# Tuning a helical minibinder against an FCB group RNA-binding protein

The target is an RNA-binding protein from the FCB group, possibly just one domain of it: MRNSERKPEPEQINKILSKIVSSKALKKGIINVRIEDLWKKVMGENVGKYTQKVEYKNSTLYVYLSSSVLRSELSYGTDKIISLLNSEIGENTISKIIFT

The starting binder is a 93-residue miniprotein: MYSIIEIIKELQEKLNKEVEKKAEELGFTEEEKEEVLALVSARLVLILGDNPDGPPEVYEEIYKELLKYLHKLMNRIKKAKEKKKKKKKKKKH

Modelled complex:
């Protein structure tokens, strides 16, 4: 009758709350509000200075850049950028990037 | 587990310091410096996208490769500035 074993009720509640917080609805809201912030977070402030606008529609990220040299450089590695962005989101949300 | 974003930030800060130092030594304009910073940052992200789960020693190699890229890029800008000065000198005559 040693009742020093865990307190499952608090752990169960935290597990349920953690599951709810990590739900699709919360991740959707983060993407919806923060797509440009996500781009700047991953690419850094220096690329951000040349980023005019970032739009997300139909699994495609549209990135407007004010530097043609930077646009050319990034166009060679869109799959790599997609991988980093999706890793930060936690799921395969972005399938394509178009630089304009 | 370390976030790839934290790794990018750490490497970017090291590279920023090197670009700032070299840009001042070479007399780069703010615009030239900002473009170097952006291109180096872009290359960093592309290389890390190839190696998102690399071991720690890979990040040191990535930094060395980016330093080489940085030097090449700044040398190109330096040469372009010298070419512009020669062209301007000819026009003045």
């Amino acid at each position: 009758m040693r009742n020093s074993e865990r307190k499952p009720e608090p752990e169960q509640i935290n597990k349920i709350l953690s599951k709810i917080v990590s739900s699709k609805a919360l991740k959707k809201g983060i993407i919806n509000v923060r797509i440009e912030d996500l781009w700047k977070k991953v690419m850094g402030e220096n690329v951000g200075k040349y980023t005019q606008k970032v739009e997300y529609k139909n699994s495609t990220l549209y990135v407007y850049l004010s530097s043609s040299v930077l646009r050319s450089e990034l166009s060679y590695g869109t799959d790599k950028i997609i991988s980093l962005l999706n890793s930060e989101i936690g799921e395969n949300t972005i399938s394509k990037i178009i630089f304009t | 587990m370390y976030s790839i974003i934290e790794i990018i930030k750490e490497l970017q800060e090291k590279l920023n310091k090197e670009v700032e130092k070299k840009a001042e030594e070479l007399g780069f304009t703010e615009e030239e410096k900002e473009e170097v910073l952006a291109l180096v940052s872009a290359r960093l992200v592309l290389i890390l996208g190839d190696n998102p789960d690399g071991p720690p020693e890979v990040y040191e190699e990535i930094y060395k490769e980016l330093l080489k890229y940085l030097h090449k890029l700044m040398n190109r800008i330096k040469k372009a500035k010298e070419k512009k000065k020669k062209k301007k000198k000819k026009k003045k005559h």

The site is mostly helical. Target residues Val42, Met43, Val69, Leu70, Leu74, Ile81 and Leu84 offer hydrophobic surface, while Lys41, Asn46, Lys49, Tyr50, Glu73 and Lys80 supply polar or charged groups. The binder's second helix makes most of the contacts, helped by its first.

Nothing here was tested at the bench: all structures and binding effects are model predictions. Each round substitutes several binder residues in the running best, so explanations for any one substitution are inferences.

## Round 1: E34K, E35F, A38S, D50N

On the binder's second helix, Glu34 and Asp50 form salt bridges with target Lys49 and Lys80, while Glu35 and Ala38 contact target Tyr50. If these substitutions go in, predicted binding weakens, and the starting design stays.

Phe35 adds contact with target Val69 and Ser38 with target Leu70, but both salt bridges disappear. Asn50's neutral hydrogen bond to target Lys80 may be a poor trade.

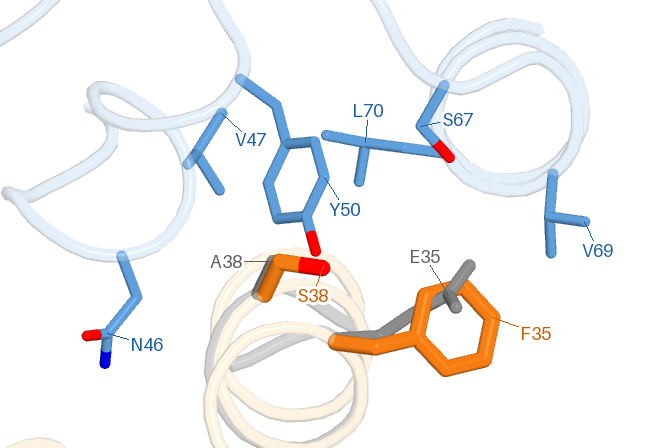
A38S and E35F near target Tyr50, Val69 and Leu70, with old side chains gray, new ones orange and target residues blue. Only one of the repeated predictions is pictured each time, with dashes for its possible hydrogen bonds; the text counts only contacts that most of the models share.

## Round 2: Q12M, R43F, Y69H

Binder Arg43 pairs with target Glu73, which binder Tyr69 only grazes; Gln12 brushes target Asn46. This trio is worth a look because it sharply impairs predicted binding, and it is dropped.

The model finds no convincing placement for the binder. One suspect is Phe43, which cannot balance a carboxylate's charge.

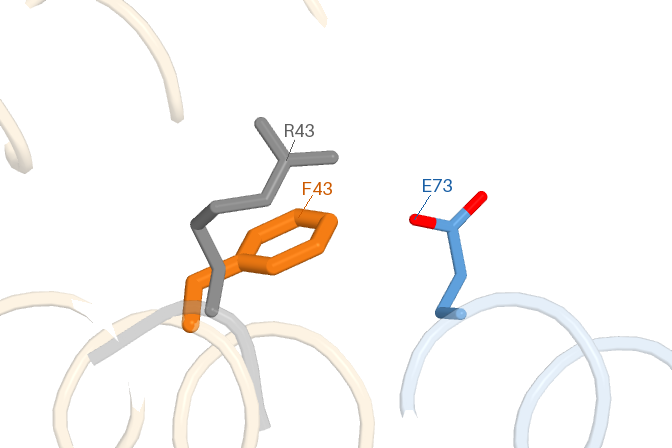
R43F beside target Glu73.

## Round 3: I5V, E31Q, L46F

Binder Ile5 rests on target Lys41 and Val42, Glu31 skims target Tyr50, and Leu46 sits against target Gly77 and Ile81. So here's the deal: this variant is predicted to bind worse, and it is set aside.

Phe46 reaches additional target residues, Glu73, Leu74 and Lys80, while Val5 trades target Val42 for Glu88. Broader contact need not mean better fit, and the ring may be too bulky.

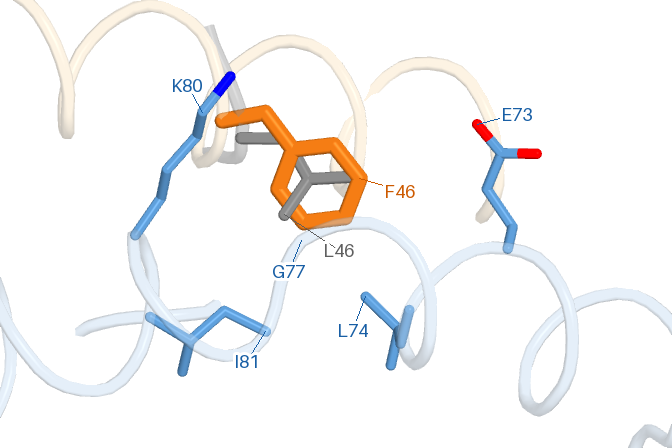
L46F among target Glu73, Leu74, Gly77, Lys80 and Ile81.

## Round 4: I5K, L37N, R43T

Binder Ile5 leans on target Lys41 and Val42, Leu37 on target Asn46, and Arg43 bridges to target Glu73. If these substitutions are introduced, predicted binding falls steeply, so the start remains the running best.

No reliable complex emerges. Thr43 gives up the salt bridge, and Lys5 probably brings unwelcome positive charge near target Lys41.

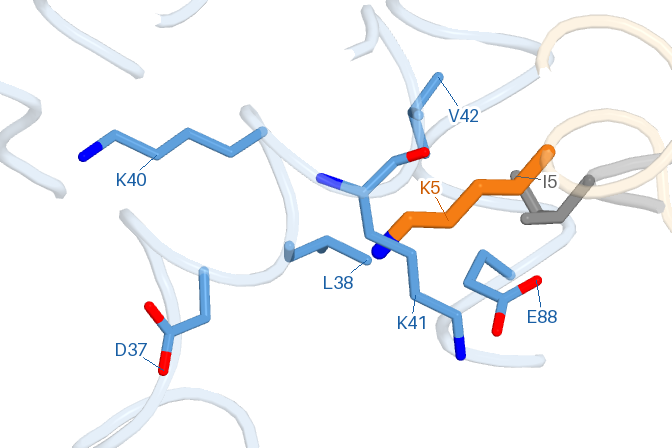
I5K, laid onto the earlier design's pose, near target Lys41, Val42 and Glu88.

## Round 5: I4V, E34A, L39Q, S41H

Binder Ile4 touches target Leu84, Glu34 pairs with target Lys49, Leu39 covers target Val69, Leu70 and Glu73, and Ser41 hydrogen-bonds to target Asn46. The set deserves a look for its large drop in predicted binding, and it is discarded.

Val4 holds its contact, but Gln39 keeps only target Val69 and Ala34 loses the salt bridge. Target Asn46 loses hydrogen bonds from binder positions 16 and 41. Polar glutamine likely suits the greasy patch poorly.

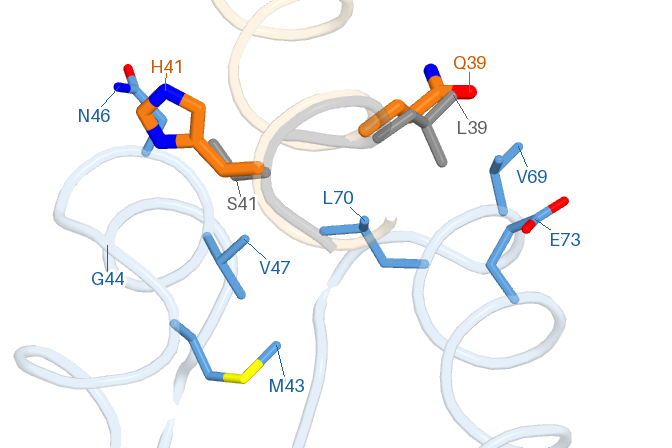
L39Q and S41H with target Asn46, Val69, Leu70 and Glu73.

## Round 6: Q12R, L37A, A42G

Binder Gln12 lies at the fringe of target Asn46, Leu37 presses against it, and Ala42 meets target Leu74. Here's the deal: predicted binding improves, and this variant becomes the running best.

Arg12 hydrogen-bonds to the backbone of target Val42 and lies against Gly44 in the adjoining loop. Ala37 still touches target Asn46, Gly42 makes only light contact, and binder Ile8 gains target Leu84. Arginine's reach and the two smaller residues may help the helices settle, despite lost hydrogen bonds to target Asn46.

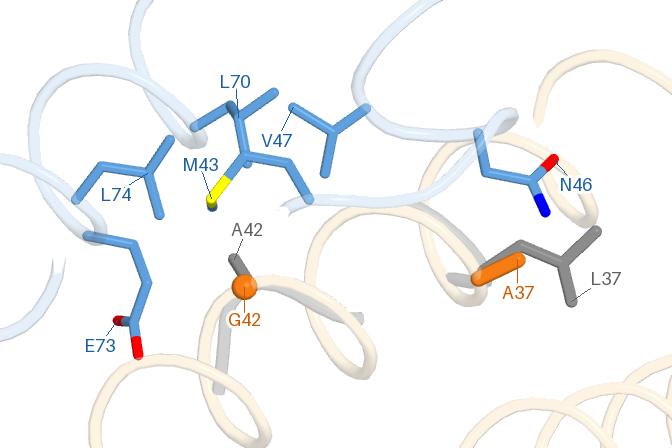
A42G and L37A near target Met43, Asn46, Val47 and Leu74.

## Round 7: I5A, R12H, E34Y, L39V

Binder Ile5 now contacts target Val42 and Glu88, Arg12 holds the target backbone, Glu34 pairs with target Lys49, and Leu39 covers the patch around target Leu70. If all four change, modelled binding weakens greatly, so the round 6 design stands.

Ala5 has no steady partner, His12 loses the backbone bond, Tyr34 swaps the salt bridge for target Tyr50, and Val39 retains only target Glu73. The shorter side chains probably cannot span the gap.

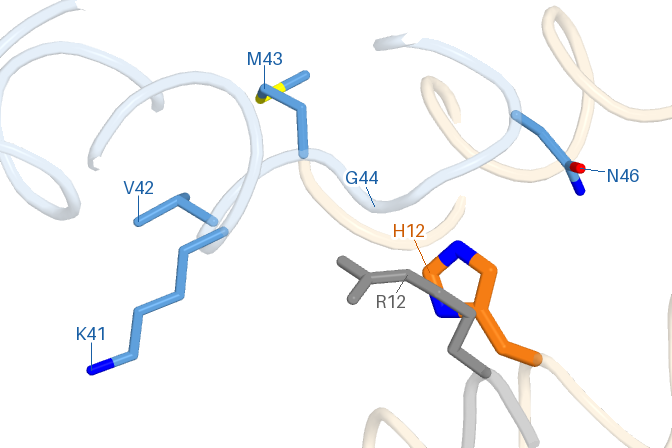
R12H beside target Val42, Met43 and Gly44.

## Round 8: I5R, I8N, V45I, L46A

These binder residues are all hydrophobic: Ile5 and Val45 share target Val42, Ile8 meets target Leu84, and Leu46 meets target Gly77 and Ile81. The combination is notable for badly impairing predicted binding, and it is dropped.

The model cannot dock it with confidence. Polar residues at 5 and 8 and a truncated side chain at 46 plausibly strip away too much hydrophobic packing.

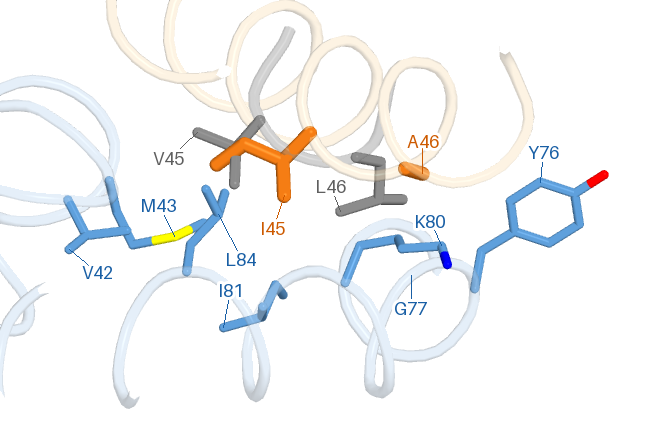
V45I and L46A near target Val42, Met43, Gly77 and Ile81.

## Round 9: I8W, R12Q, A37T, V45Y

Binder Ile8 contacts target Leu84, Arg12 the target backbone, Ala37 target Asn46, and Val45 target Val42 and Met43. The upshot is far worse predicted binding, and the running best holds.

There is no trustworthy structure to inspect, but two large aromatics may overfill space that suits smaller side chains.

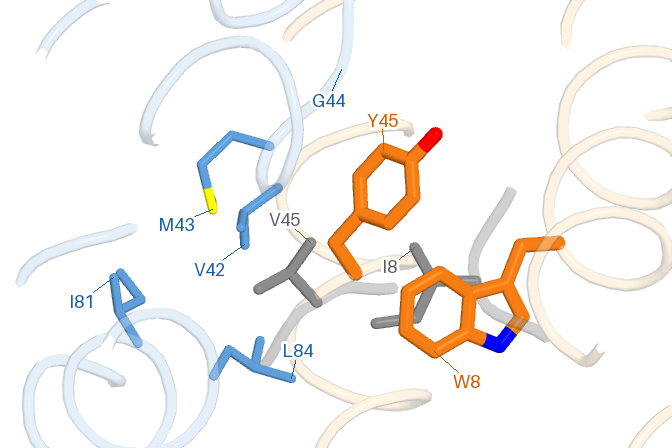
V45Y and I8W near target Val42, Met43, Ile81 and Leu84.

## Round 10: R12E, A37I, R43E

Binder Arg12 bonds to target Val42's backbone, Ala37 touches target Asn46, and Arg43 pairs with target Glu73. If these substitutions are made, predicted binding drops heavily, and they are not kept.

The binder shifts. Ile37 still touches target Asn46 and Glu12 finds new hydrogen bonds, but Glu12 sits near target Glu45 and Glu43 near target Glu73. Repulsion between like charges likely outweighs the gains.

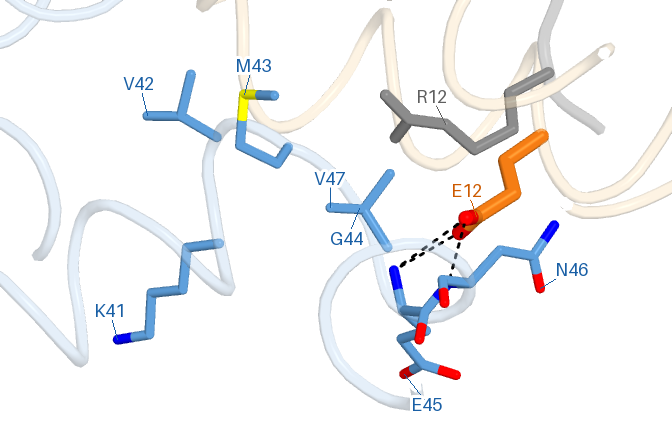
R12E beside the target stretch from Lys41 to Val47, including Glu45.

## Round 11: R12F, E35V, D50P

Binder Arg12 hydrogen-bonds to target Val42, Glu35 has a backbone hydrogen bond with target Tyr50, and Asp50 pairs with target Lys80. This set merits attention because predicted binding suffers greatly, and it is abandoned.

No dependable binding mode appears. Phenylalanine cannot replace arginine's hydrogen bond, and proline removes a salt bridge while possibly distorting the helix.

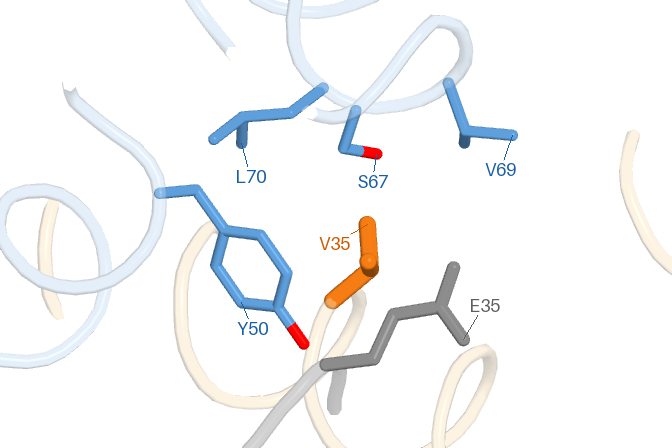
E35V near target Tyr50, Ser67, Val69 and Leu70.

## Round 12: I8V, K9Q, E34I, G49M

Binder Ile8 touches target Leu84, Lys9 sits close to target Lys41, Glu34 pairs with target Lys49, and Gly49 hardly reaches the target. So here's the deal: this variant is predicted to bind better, and it takes over as the running best.

Met49 lies across target Lys80, Ser83 and Leu84, and Ile34 across target Asn46, Lys49 and Tyr50. Gln9 removes a like-charge pairing, Val8 makes only light contact, and Arg12 adds a backbone bond to target Lys41. New packing and reduced repulsion seem to more than cover the lost salt bridge.

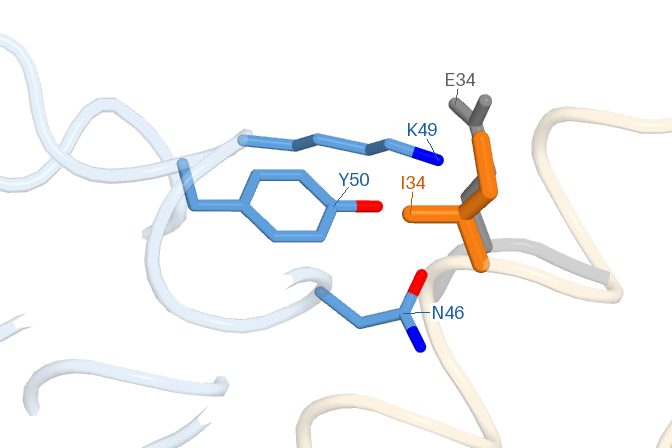
E34I against target Asn46, Lys49 and Tyr50.

## Round 13: I5L, E31D, S41N

Binder Ile5 contacts target Val42 and Glu88, Glu31 grazes target Tyr50, and Ser41 now bonds to target Met43's backbone. If these are introduced, predicted binding stays about the same, and the round 12 design is retained.

Leu5 adds target Lys41, Asp31 stays peripheral, and Asn41 bonds to target Asn46 instead. A few contacts fade elsewhere, but each position keeps similar chemistry, which may explain the tie.

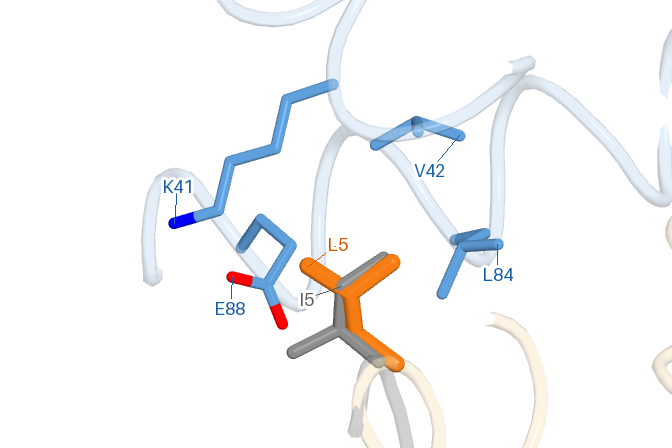
I5L near target Lys41, Val42, Leu84 and Glu88.

## Round 14: S41T, D50S, Y69K

Binder Ser41 bonds to target Met43, Asp50 pairs with target Lys80, and Tyr69 skims target Glu73. The variant is worth examining for its much weaker predicted binding, and it is passed over.

Its placement is uncertain. Ser50 forfeits the salt bridge, and threonine's branch may fit awkwardly at 41.

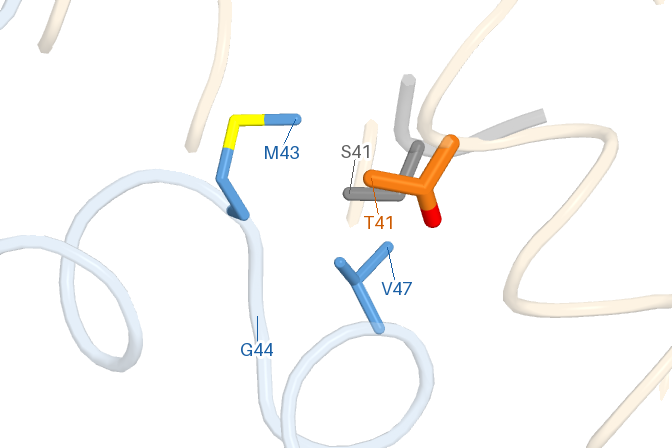
S41T near target Met43, Gly44 and Val47.

## Round 15: I4A, R12Q, E35I

Binder Ile4 rests on target Leu84, Arg12 bonds to the backbone of target Lys41 and Val42, and Glu35 brushes target Tyr50. The verdict is worse predicted binding, leaving the running best unchanged.

Ile35 gains packing on target Tyr50, but Ala4 scarcely reaches target Leu84, and Gln12 bonds to target Met43's backbone instead. The first helix probably loses some grip.

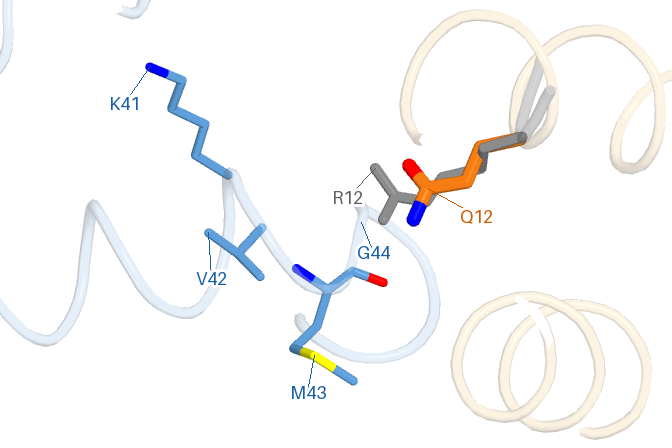
R12Q beside target Lys41, Val42, Met43 and Gly44.

## Round 16: R12Q, A37T, A38I, V45F

Binder Arg12 holds the target backbone, Ala37 and Ala38 nestle around target Asn46, and Val45 meets target Met43, Ile81 and Leu84. If these four go in, predicted binding weakens drastically, so they are dropped.

No credible complex forms in the model. Other designs dock with Gln12, so crowding from the three enlarged side chains is the likelier cause.

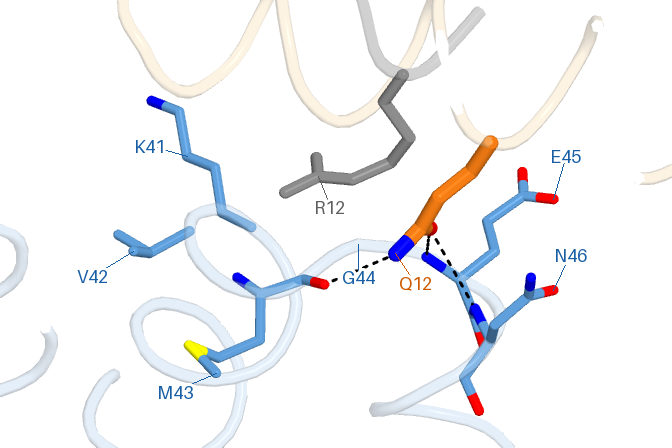
R12Q with target residues Lys41 through Asn46.

## What this target wants

The best design overall comes from round 12 and carries I8V, K9Q, Q12R, E34I, L37A, A42G and G49M. It is predicted to bind far better than the start, with a confidently modelled interface.

Its sequence is: MYSIIEIVQELREKLNKEVEKKAEELGFTEEEKIEVAALVSGRLVLILMDNPDGPPEVYEEIYKELLKYLHKLMNRIKKAKEKKKKKKKKKKH

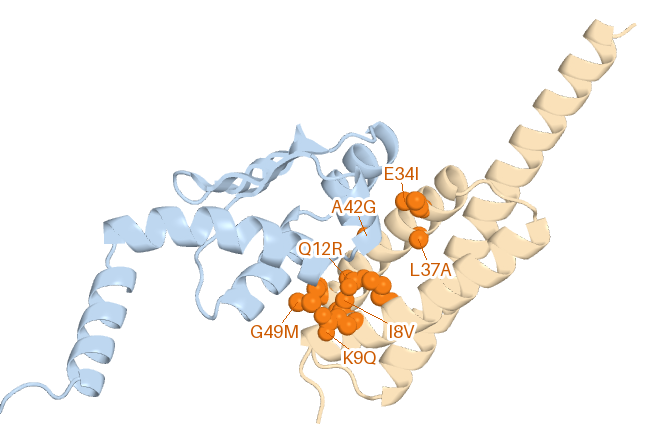
The final complex, with the target pale blue, the binder pale orange and side chains that differ from the start as orange spheres.

The predictions favor a fitted, mostly aliphatic binder face. Ile4, Val45, Leu46 and Met49 cover the region around target Ile81 and Leu84, and Leu39 covers target Val69 and Leu70. Ile34 lies against target Lys49 and Tyr50, and position 5 suits isoleucine or leucine beside target Val42. Small residues at 37, 38 and 42 appear to allow a close approach.

The favored polar anchors are binder Arg12 on the backbone of target Lys41 and Val42, Arg43 opposite target Glu73, and Asp50 opposite target Lys80, with serine or asparagine hydrogen-bonding from 41.

Although no substitution was tried alone, the predictions argue against giving up those anchors, enlarging binder position 45, shortening 39, or putting an aromatic or alanine at 46. They also disfavor positive charge near target Lys41 and negative charge near target Glu45 or Glu73.